# Reading a nanobody interface on a Calx-beta domain, one mutation at a time

The target is a Calx-beta domain-containing protein from Paenibacillus. The site on it poses a mixed problem. One part is a β-strand, T63 to V68, whose backbone can pair with a strand from a binder. Next come a turn, A69 to N72, and a short helical stretch, A73 to A77, made mostly of small side chains that offer little to grip. On another side lie I50, S51, D52 and S53, where polar and acidic groups sit beside greasy ones. A binder has to satisfy all of these at once.

The starting point is a nanobody. Its CDR3 pairs with the target strand, while framework and CDR2 residues cover the helical stretch. Residues are numbered sequentially along each chain shown, not by an antibody scheme.

Every structure and every verdict below comes from computation; nothing here has been tested at the bench.

Target sequence: MAVFAYSTGSVLKTAATPAEVQVTINNRTTSTQLYRVIVWDTSVGVKTPISDSNQQTVAGNNTARFSVAVGNATLTAATLFEVEIRVSDEHMAPFAELVFTPGVAGGAVRTDTIYPGQFLVNNDPNGTP

Starting binder sequence: QVQLQESGGGLVQPGGSLRLSCAASGDISNVYAYGWYRQAPGHQRELVAVKYDNGSIYYTESVKGRFTISRDNARKMVYLQMNSLKPEDTAVYYCNADADVIRGNYVGSEVYWGQGTQVTVSS

Folding the sequences together gives this model.
Amino acid sequence: MAVFAYSTGSVLKTAATPAEVQVTINNRTTSTQLYRVIVWDTSVGVKTPISDSNQQTVAGNNTARFSVAVGNATLTAATLFEVEIRVSDEHMAPFAELVFTPGVAGGAVRTDTIYPGQFLVNNDPNGTP
Amino acid sequence: QVQLQESGGGLVQPGGSLRLSCAASGDISNVYAYGWYRQAPGHQRELVAVKYDNGSIYYTESVKGRFTISRDNARKMVYLQMNSLKPEDTAVYYCNADADVIRGNYVGSEVYWGQGTQVTVSS
């Protein structure tokens, strides 16, 4: 089974800054498809999972949602993280929003939006969703 | 749902100690981390310490060597031992839990919070 992997690359974050990850996956096919979202801690070179949806399904012409809520301690502690989205069909459209809450009063909220065309895309025929 | 209830806050002099407790109840089977945050007036909540299911522990730099997070799995309790307290440790302390959740087309890592307990360090 072919796997299409979408990646943000490593996203820089100030340590101890609370963050939120929101992902939606639009299944633009007419059949049930597979997906998996993994948020990786990449702060120290070796990638370790912060959150992992594991293999999930989404019905044809339906949408699925994945999130890491603001205040997740593992994500708050990370200084670099990656959002990886694995799907079973190239016609799945991923979207991610990353929200960073400042640690000081009056600081600006930073929001990074990643539209489907902005991800790095790899075809991994040996990957597992 | 996960319910968390903190206790053990109070007024203490600089250099003193307090032990905070957090009782967890409800469906905790998918909780993979417990932690403590604190919030002083005019500030955002700040991560203080986390204890993960795999045994790993994180402390924010300002509390290393002074605070100790621990867990009693049989009693479903999380503790924060706070030693050598300083006025800048004055805050409401919140216990939190990170859990995996699956609901229909939603999959996520969610955070549950207690109501908080006040710690005041003043001479």

## 1. V to Q at position 111

This design changes V to Q at position 111 of the binder. It is expected to fall short of the incumbent, the starting nanobody, in binding the target. V111 sits late in CDR3 and packs against the target's A69, G71 and N72. With Q111 the model no longer settles on a dependable arrangement, so no new contacts can be read. A likely reason is that a longer, polar side chain replaces a compact, greasy one. The incumbent stays.

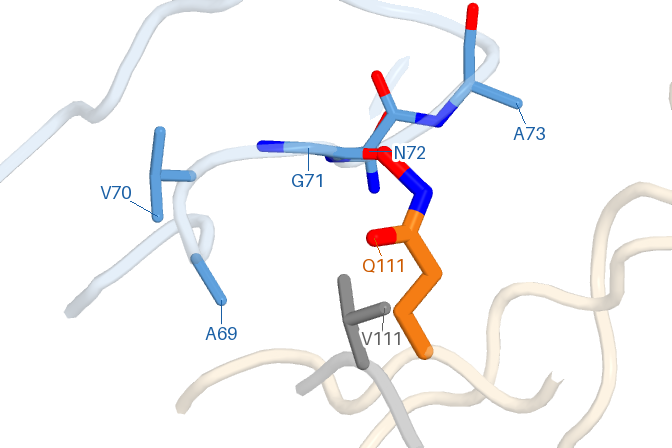
V111Q in close-up, with the old side chain gray, the new one orange and target residues A69, V70, G71, N72 and A73 in blue. Dashes in these pictures mark polar contacts in a single prediction; a bond that most other predictions lack is treated as absent in the text.

## 2. Y to F at position 58

Here Y becomes F at position 58, in CDR2. The predicted binding verdict is neutral. Y58 lies against A77 on the target's helical stretch, and F58 does the same. The mutation removes only a hydroxyl, and that hydroxyl makes no listed contact, so the ring probably does the work. The incumbent is kept.

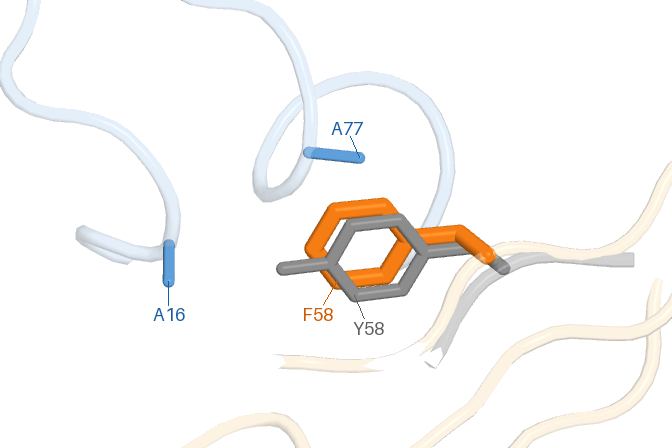
Y58F in close-up, with target residues A16 and A77.

## 3. Y to F at position 32

The same swap, Y to F, now falls at position 32 in CDR1. Once it is introduced, the nanobody becomes a weaker binder by prediction. Y32 hydrogen-bonds to the target's N72. F32 has no hydroxyl and cannot make that bond, which probably contributes to the loss. The modelled complex also becomes too uncertain to show what F32 touches instead. Y32 remains in the incumbent.

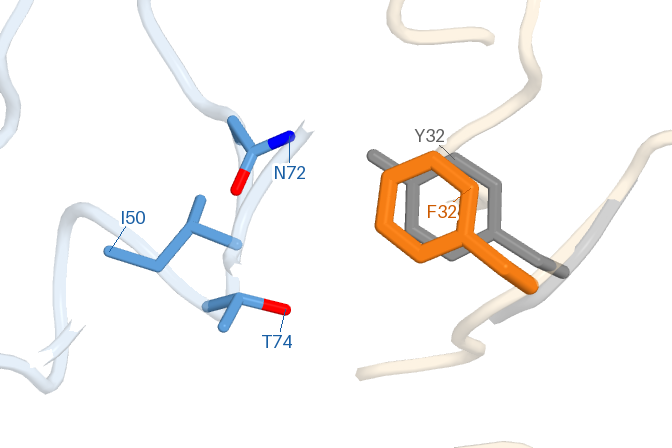
Y32F in close-up, with target residues I50, N72 and T74.

## 4. D to L at position 98

D98, near the start of CDR3, becomes L. The result is likely a poorer binder than the incumbent. The D98 side chain hydrogen-bonds to the backbone of the target's A73 and also rests against N72. Leucine can form no such hydrogen bond, and this is the simplest explanation for the drop. The prediction gives no trustworthy position for L98. D98 stays.

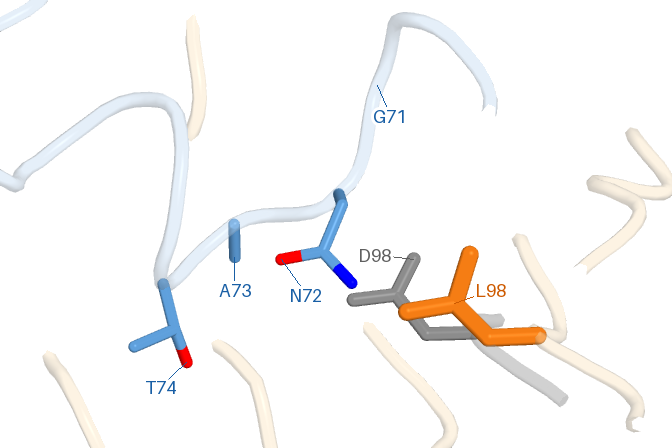
D98L in close-up, with target residues G71, N72, A73 and T74.

## 5. G to N at position 108

G108 sits in the middle of CDR3, between two residues that pair with the target strand. This design makes it N, and predicted binding to the target is reduced. The glycine itself makes only slight contact with F66 and S67, so no strong interaction is being removed. More likely, the added side chain is the trouble in a spot that suits a residue with none. The complex is not placed with confidence, and the incumbent is unchanged.

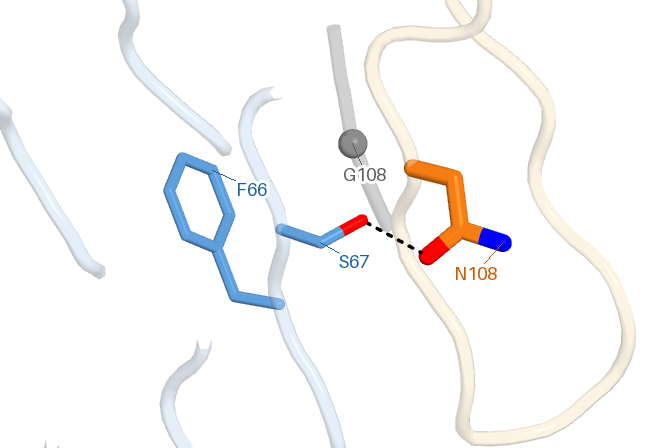
G108N in close-up, with target residues F66 and S67.

## 6. S to L at position 109

Next, S becomes L at position 109 in CDR3. The variant is expected to fall short of the incumbent. S109 has several roles: its backbone pairs with the backbone of the target's S67 and A69, it packs on V68, and it hydrogen-bonds to N72. Leucine is bulkier and its side chain cannot hydrogen-bond, which plausibly costs the N72 contact. Whether the backbone pairing survives is unclear, because the model does not commit to a binding arrangement. S109 stays.

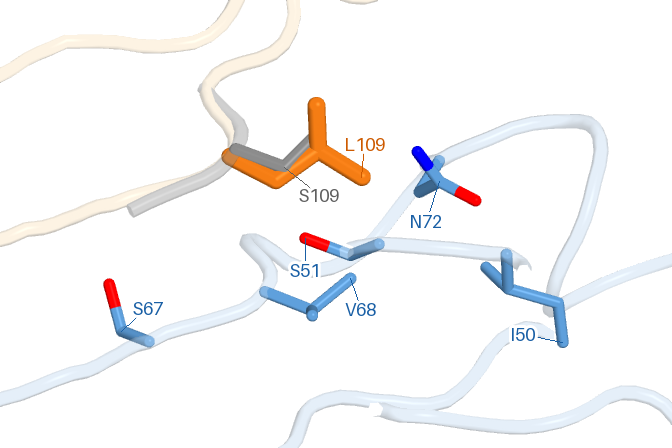
S109L in close-up, with target residues I50, S51, S67, V68 and N72.

## 7. V to L at position 107

V107, also in CDR3, becomes L. The predicted verdict is unfavorable. V107 packs against the target's S53, Q56 and F66, while its backbone pairs with R65 and S67. Leucine is just as greasy, so lost hydrophobicity is not the issue; its larger size may be. No reliable contacts are available for L107 to test that idea. The incumbent keeps V107.

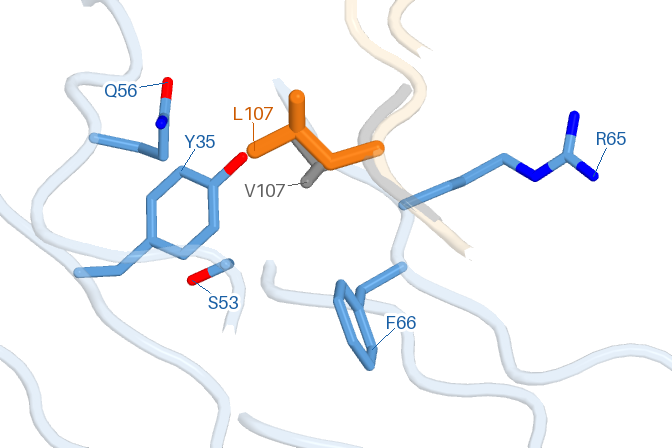
V107L in close-up, with target residues Y35, S53, Q56, R65 and F66.

## 8. V to Y at position 111

Position 111 returns, this time with V changed to Y. By prediction the nanobody becomes a weaker binder than the incumbent. An aromatic ring might seem a good partner for the turn at A69, G71 and N72, but tyrosine is far larger than the valine that packs there. Size is a reasonable suspect, though the modelled pose is too unsure to confirm it. V111 is retained.

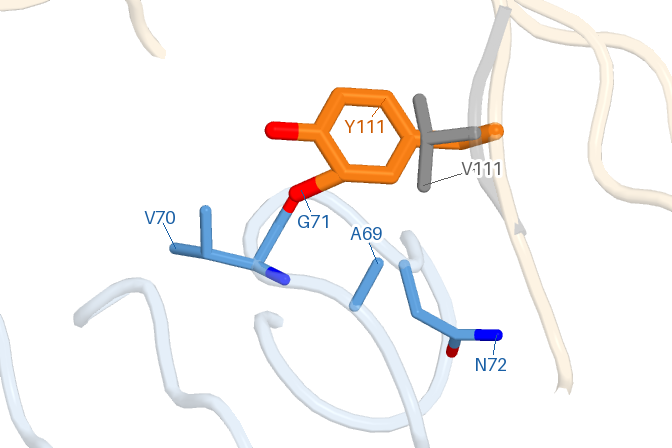
V111Y in close-up, with target residues A69, V70, G71 and N72.

## 9. V to K at position 107

Now V107 becomes K. This is likely a poorer binder than the incumbent. The valine's neighbors on the target, S53, Q56 and F66, meet a small, nonpolar side chain; lysine is long and positively charged. That mismatch probably hurts, although the prediction finds no dependable pose from which to see where K107 goes. V107 stays.

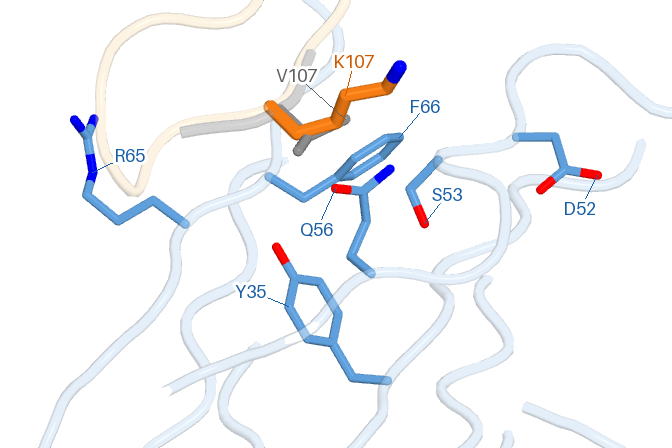
V107K in close-up, with target residues Y35, D52, S53, Q56, R65 and F66.

## 10. N to S at position 105

N becomes S at position 105, at the CDR3 end of the paired strands. Predicted binding is unaltered. The N105 side chain hydrogen-bonds to the backbone of the target's T63, and that bond disappears. The backbone pairing with R65 remains. Elsewhere, Y32 gains a hydrogen bond to the backbone of I50, while Q44 no longer packs on G103. The side-chain bond to T63 therefore seems dispensable, or else its loss is offset. The incumbent keeps N105.

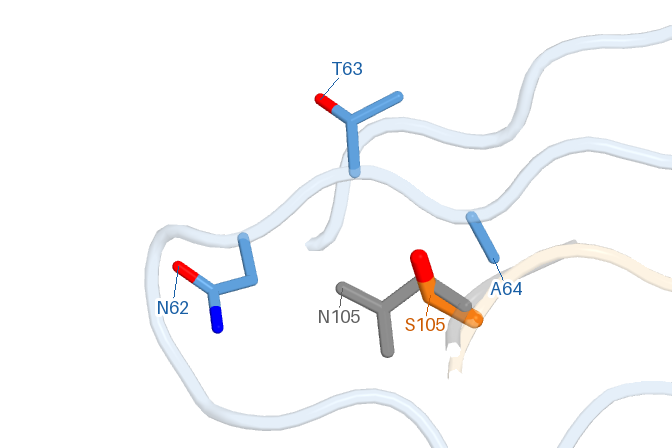
N105S in close-up, with target residues N62, T63 and A64.

## 11. G to R at position 108

Glycine 108 is changed again, now to R. The variant is expected to fall short of the incumbent. As with asparagine, a side chain appears where the glycine only grazes F66 and S67, and arginine's is much longer. Lack of room is the likely common factor, but with no confident placement of the complex it remains an inference. G108 stays.

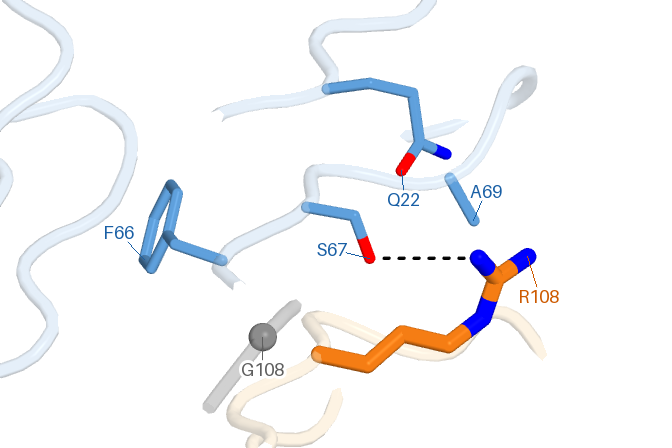
G108R in close-up, with target residues Q22, F66, S67 and A69.

## 12. V to I at position 111

This is the gentlest change at position 111: V to I, which adds a single carbon. Even so, the predicted verdict is unfavorable. Isoleucine has the same greasy character and should suit the surroundings of A69, G71 and N72. The known contacts do not explain the drop, and the model supplies no firm new ones. At most, the result hints that this position tolerates little extra bulk. V111 stays.

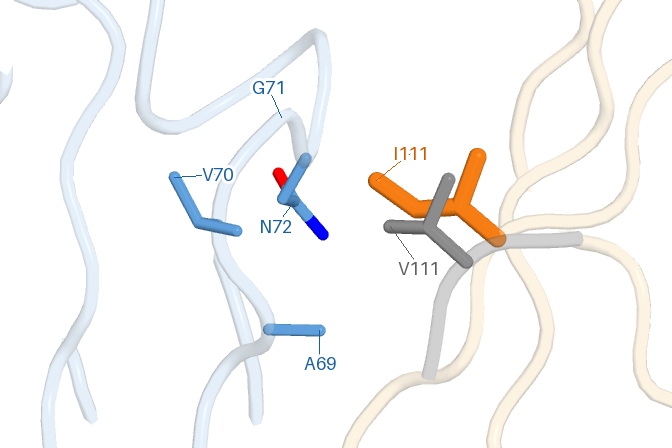
V111I in close-up, with target residues A69, V70, G71 and N72.

## 13. Y to R at position 32

In CDR1, Y32 now becomes R. With it the nanobody becomes a much tighter binder by prediction, and this design is the new incumbent. The tyrosine's hydrogen bond to N72 is gone. R32 instead lies lightly beside P49, I50, S51 and D52, and the binder's D100 gains a hydrogen bond to S51. Q44 loses its packing on G103. Those contacts look thin for so large a gain; a positive charge near the acidic D52 may account for part of it. R32 is carried forward.

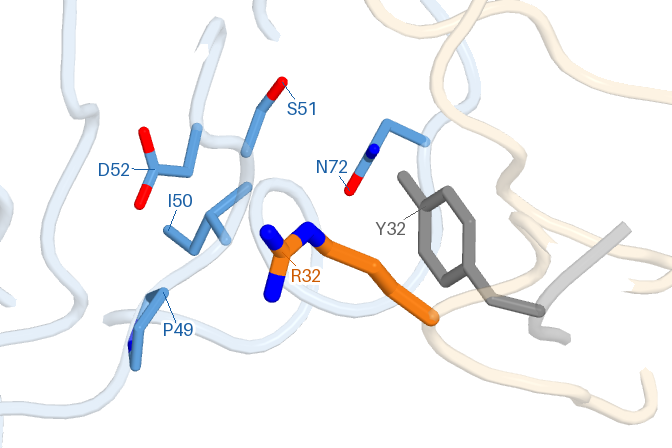
Y32R in close-up, with target residues P49, I50, S51, D52 and N72.

## 14. V to Y at position 107

With R32 in place, V107 becomes Y. This is likely a poorer binder than the incumbent. Here the contacts are readable: Y107 keeps the backbone pairing with R65 and S67 and still packs on S53 and F66, but not on Q56. Q44 and N105 pick up new packing. Against that, D98 loses its packing on A73 and its hydrogen bond to the backbone of T74, and D100 loses S51. The bulky ring may disturb the fit beyond its own position. V107 stays.

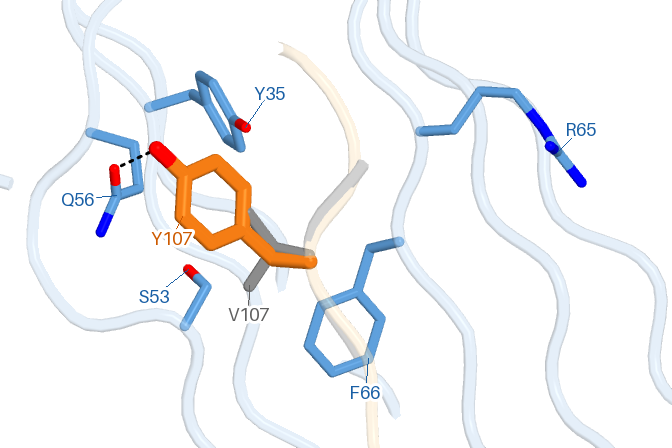
V107Y in close-up, with target residues Y35, S53, Q56, R65 and F66.

## 15. R to E at position 32

The new arginine is replaced by its opposite in charge: R to E at position 32. Predicted binding is greatly reduced. E32 has no steady contact with the target, and a negative charge near D52 would be expected to repel. Y37, Y52 and N96 gain contacts, but D98 loses its hold on A73 and T74, and D100 loses S51. R32 remains in the incumbent.

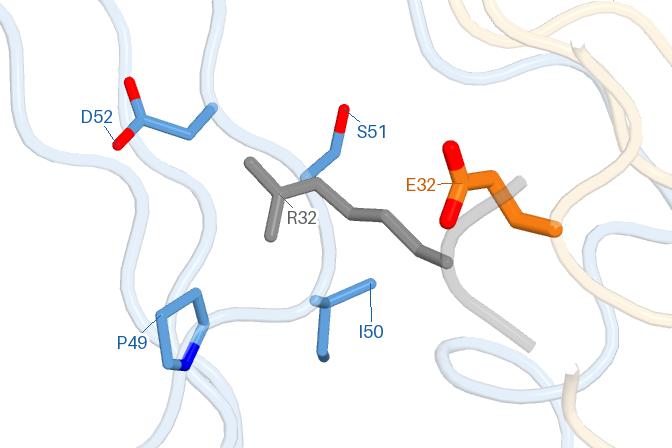
R32E in close-up, with target residues P49, I50, S51 and D52.

## 16. V to P at position 50

V becomes P at position 50 in CDR2. The variant is expected to fall far short of the incumbent. P50 still packs on A73, just as V50 does, so the local contact does not explain the result. Proline does restrict the backbone, and that may shift the loop. Farther away, D98 trades its contacts with A73 and T74 for a hydrogen bond to N72, and D100 loses S51. V50 stays.

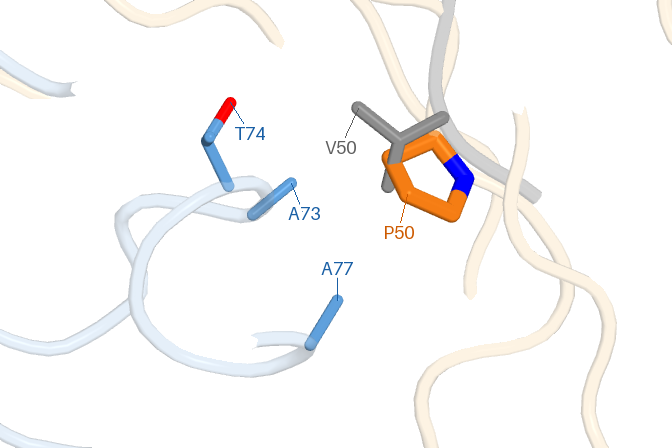
V50P in close-up, with target residues A73, T74 and A77.

## 17. N to R at position 105

N105 becomes R, alongside R32. The predicted verdict is favorable, and this design becomes the incumbent. The backbone pairing with the target's R65 is kept, and L47 gains packing on A73. Yet R105 places a positive charge close to R65, which should be a cost rather than a benefit. The contacts do not explain the improvement. R105 is carried forward with R32.

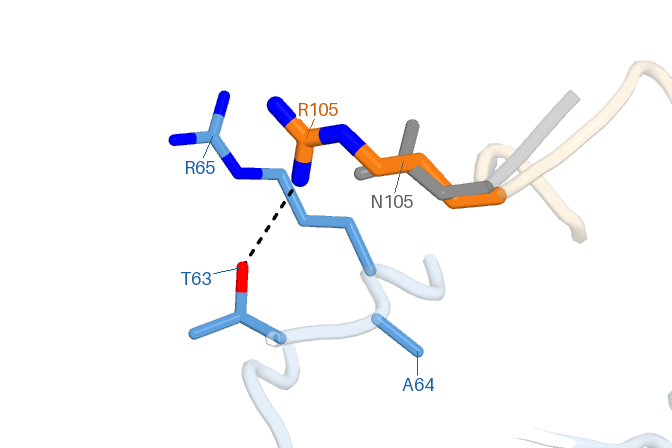
N105R in close-up, with target residues T63, A64 and R65.

## 18. D to I at position 100

Finally, D becomes I at position 100 in CDR3. By prediction the nanobody becomes a much weaker binder. D100 packs on S51 and hydrogen-bonds to it. Isoleucine cannot make that bond, a likely part of the loss, though the modelled complex is too uncertain to show more. D100 stays.

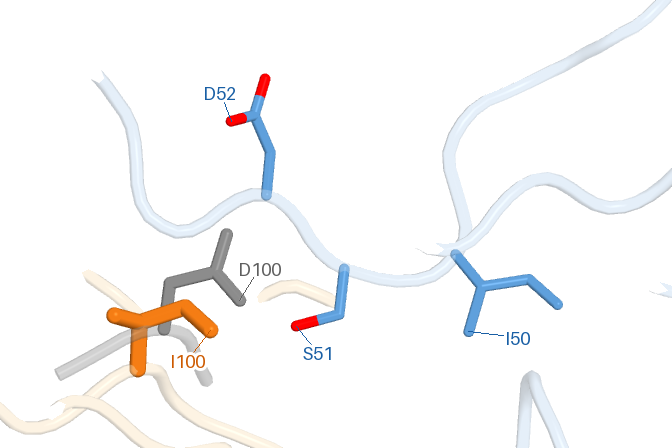
D100I in close-up, with target residues I50, S51 and D52.

## The best design

The overall best is the design from section 17, which carries two mutations relative to the start: Y to R at position 32 and N to R at position 105. It is predicted to bind far better than the starting nanobody, and its modelled interface earns moderate confidence.

Final binder sequence: QVQLQESGGGLVQPGGSLRLSCAASGDISNVRAYGWYRQAPGHQRELVAVKYDNGSIYYTESVKGRFTISRDNARKMVYLQMNSLKPEDTAVYYCNADADVIRGRYVGSEVYWGQGTQVTVSS

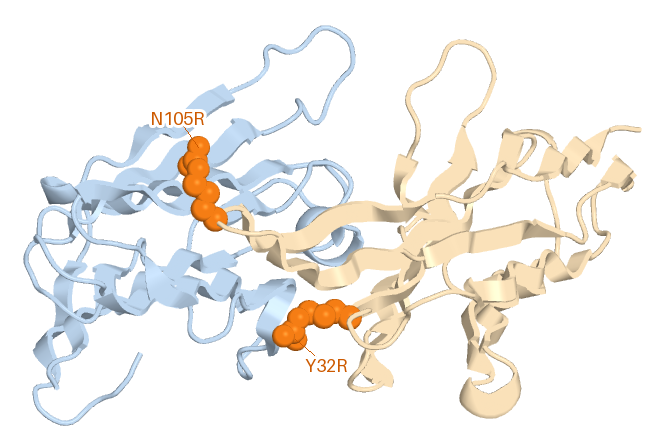
The whole final complex, target pale blue and binder pale orange, with the side chains that differ from the start, at positions 32 and 105, as orange spheres.

## What this target wants from a binder

The predictions favor a CDR3 that pairs with the target strand through R65, S67 and A69 and carries modest side chains. At 107 and 111, valine beats every replacement tried, whether larger, polar or charged. At 108, glycine is favored over both side chains tested. At 109, serine is favored over leucine, in keeping with its small size and its bond to N72.

Acidic side chains are favored at 98 and 100, where they can hydrogen-bond to the helical stretch and to S51; greasy replacements fare badly at both. Position 32 favors a positive charge near D52, and a negative one there is best avoided. Position 105 is more forgiving: serine matches asparagine and arginine improves on it, for reasons the contacts leave open.

Over the small residues from A73 to A77, the predictions favor an aromatic ring at 58, with or without its hydroxyl, and valine rather than proline at 50. Y37, L47 and Y52 also contact this region, but no mutation tests them, so keeping them is caution rather than a lesson.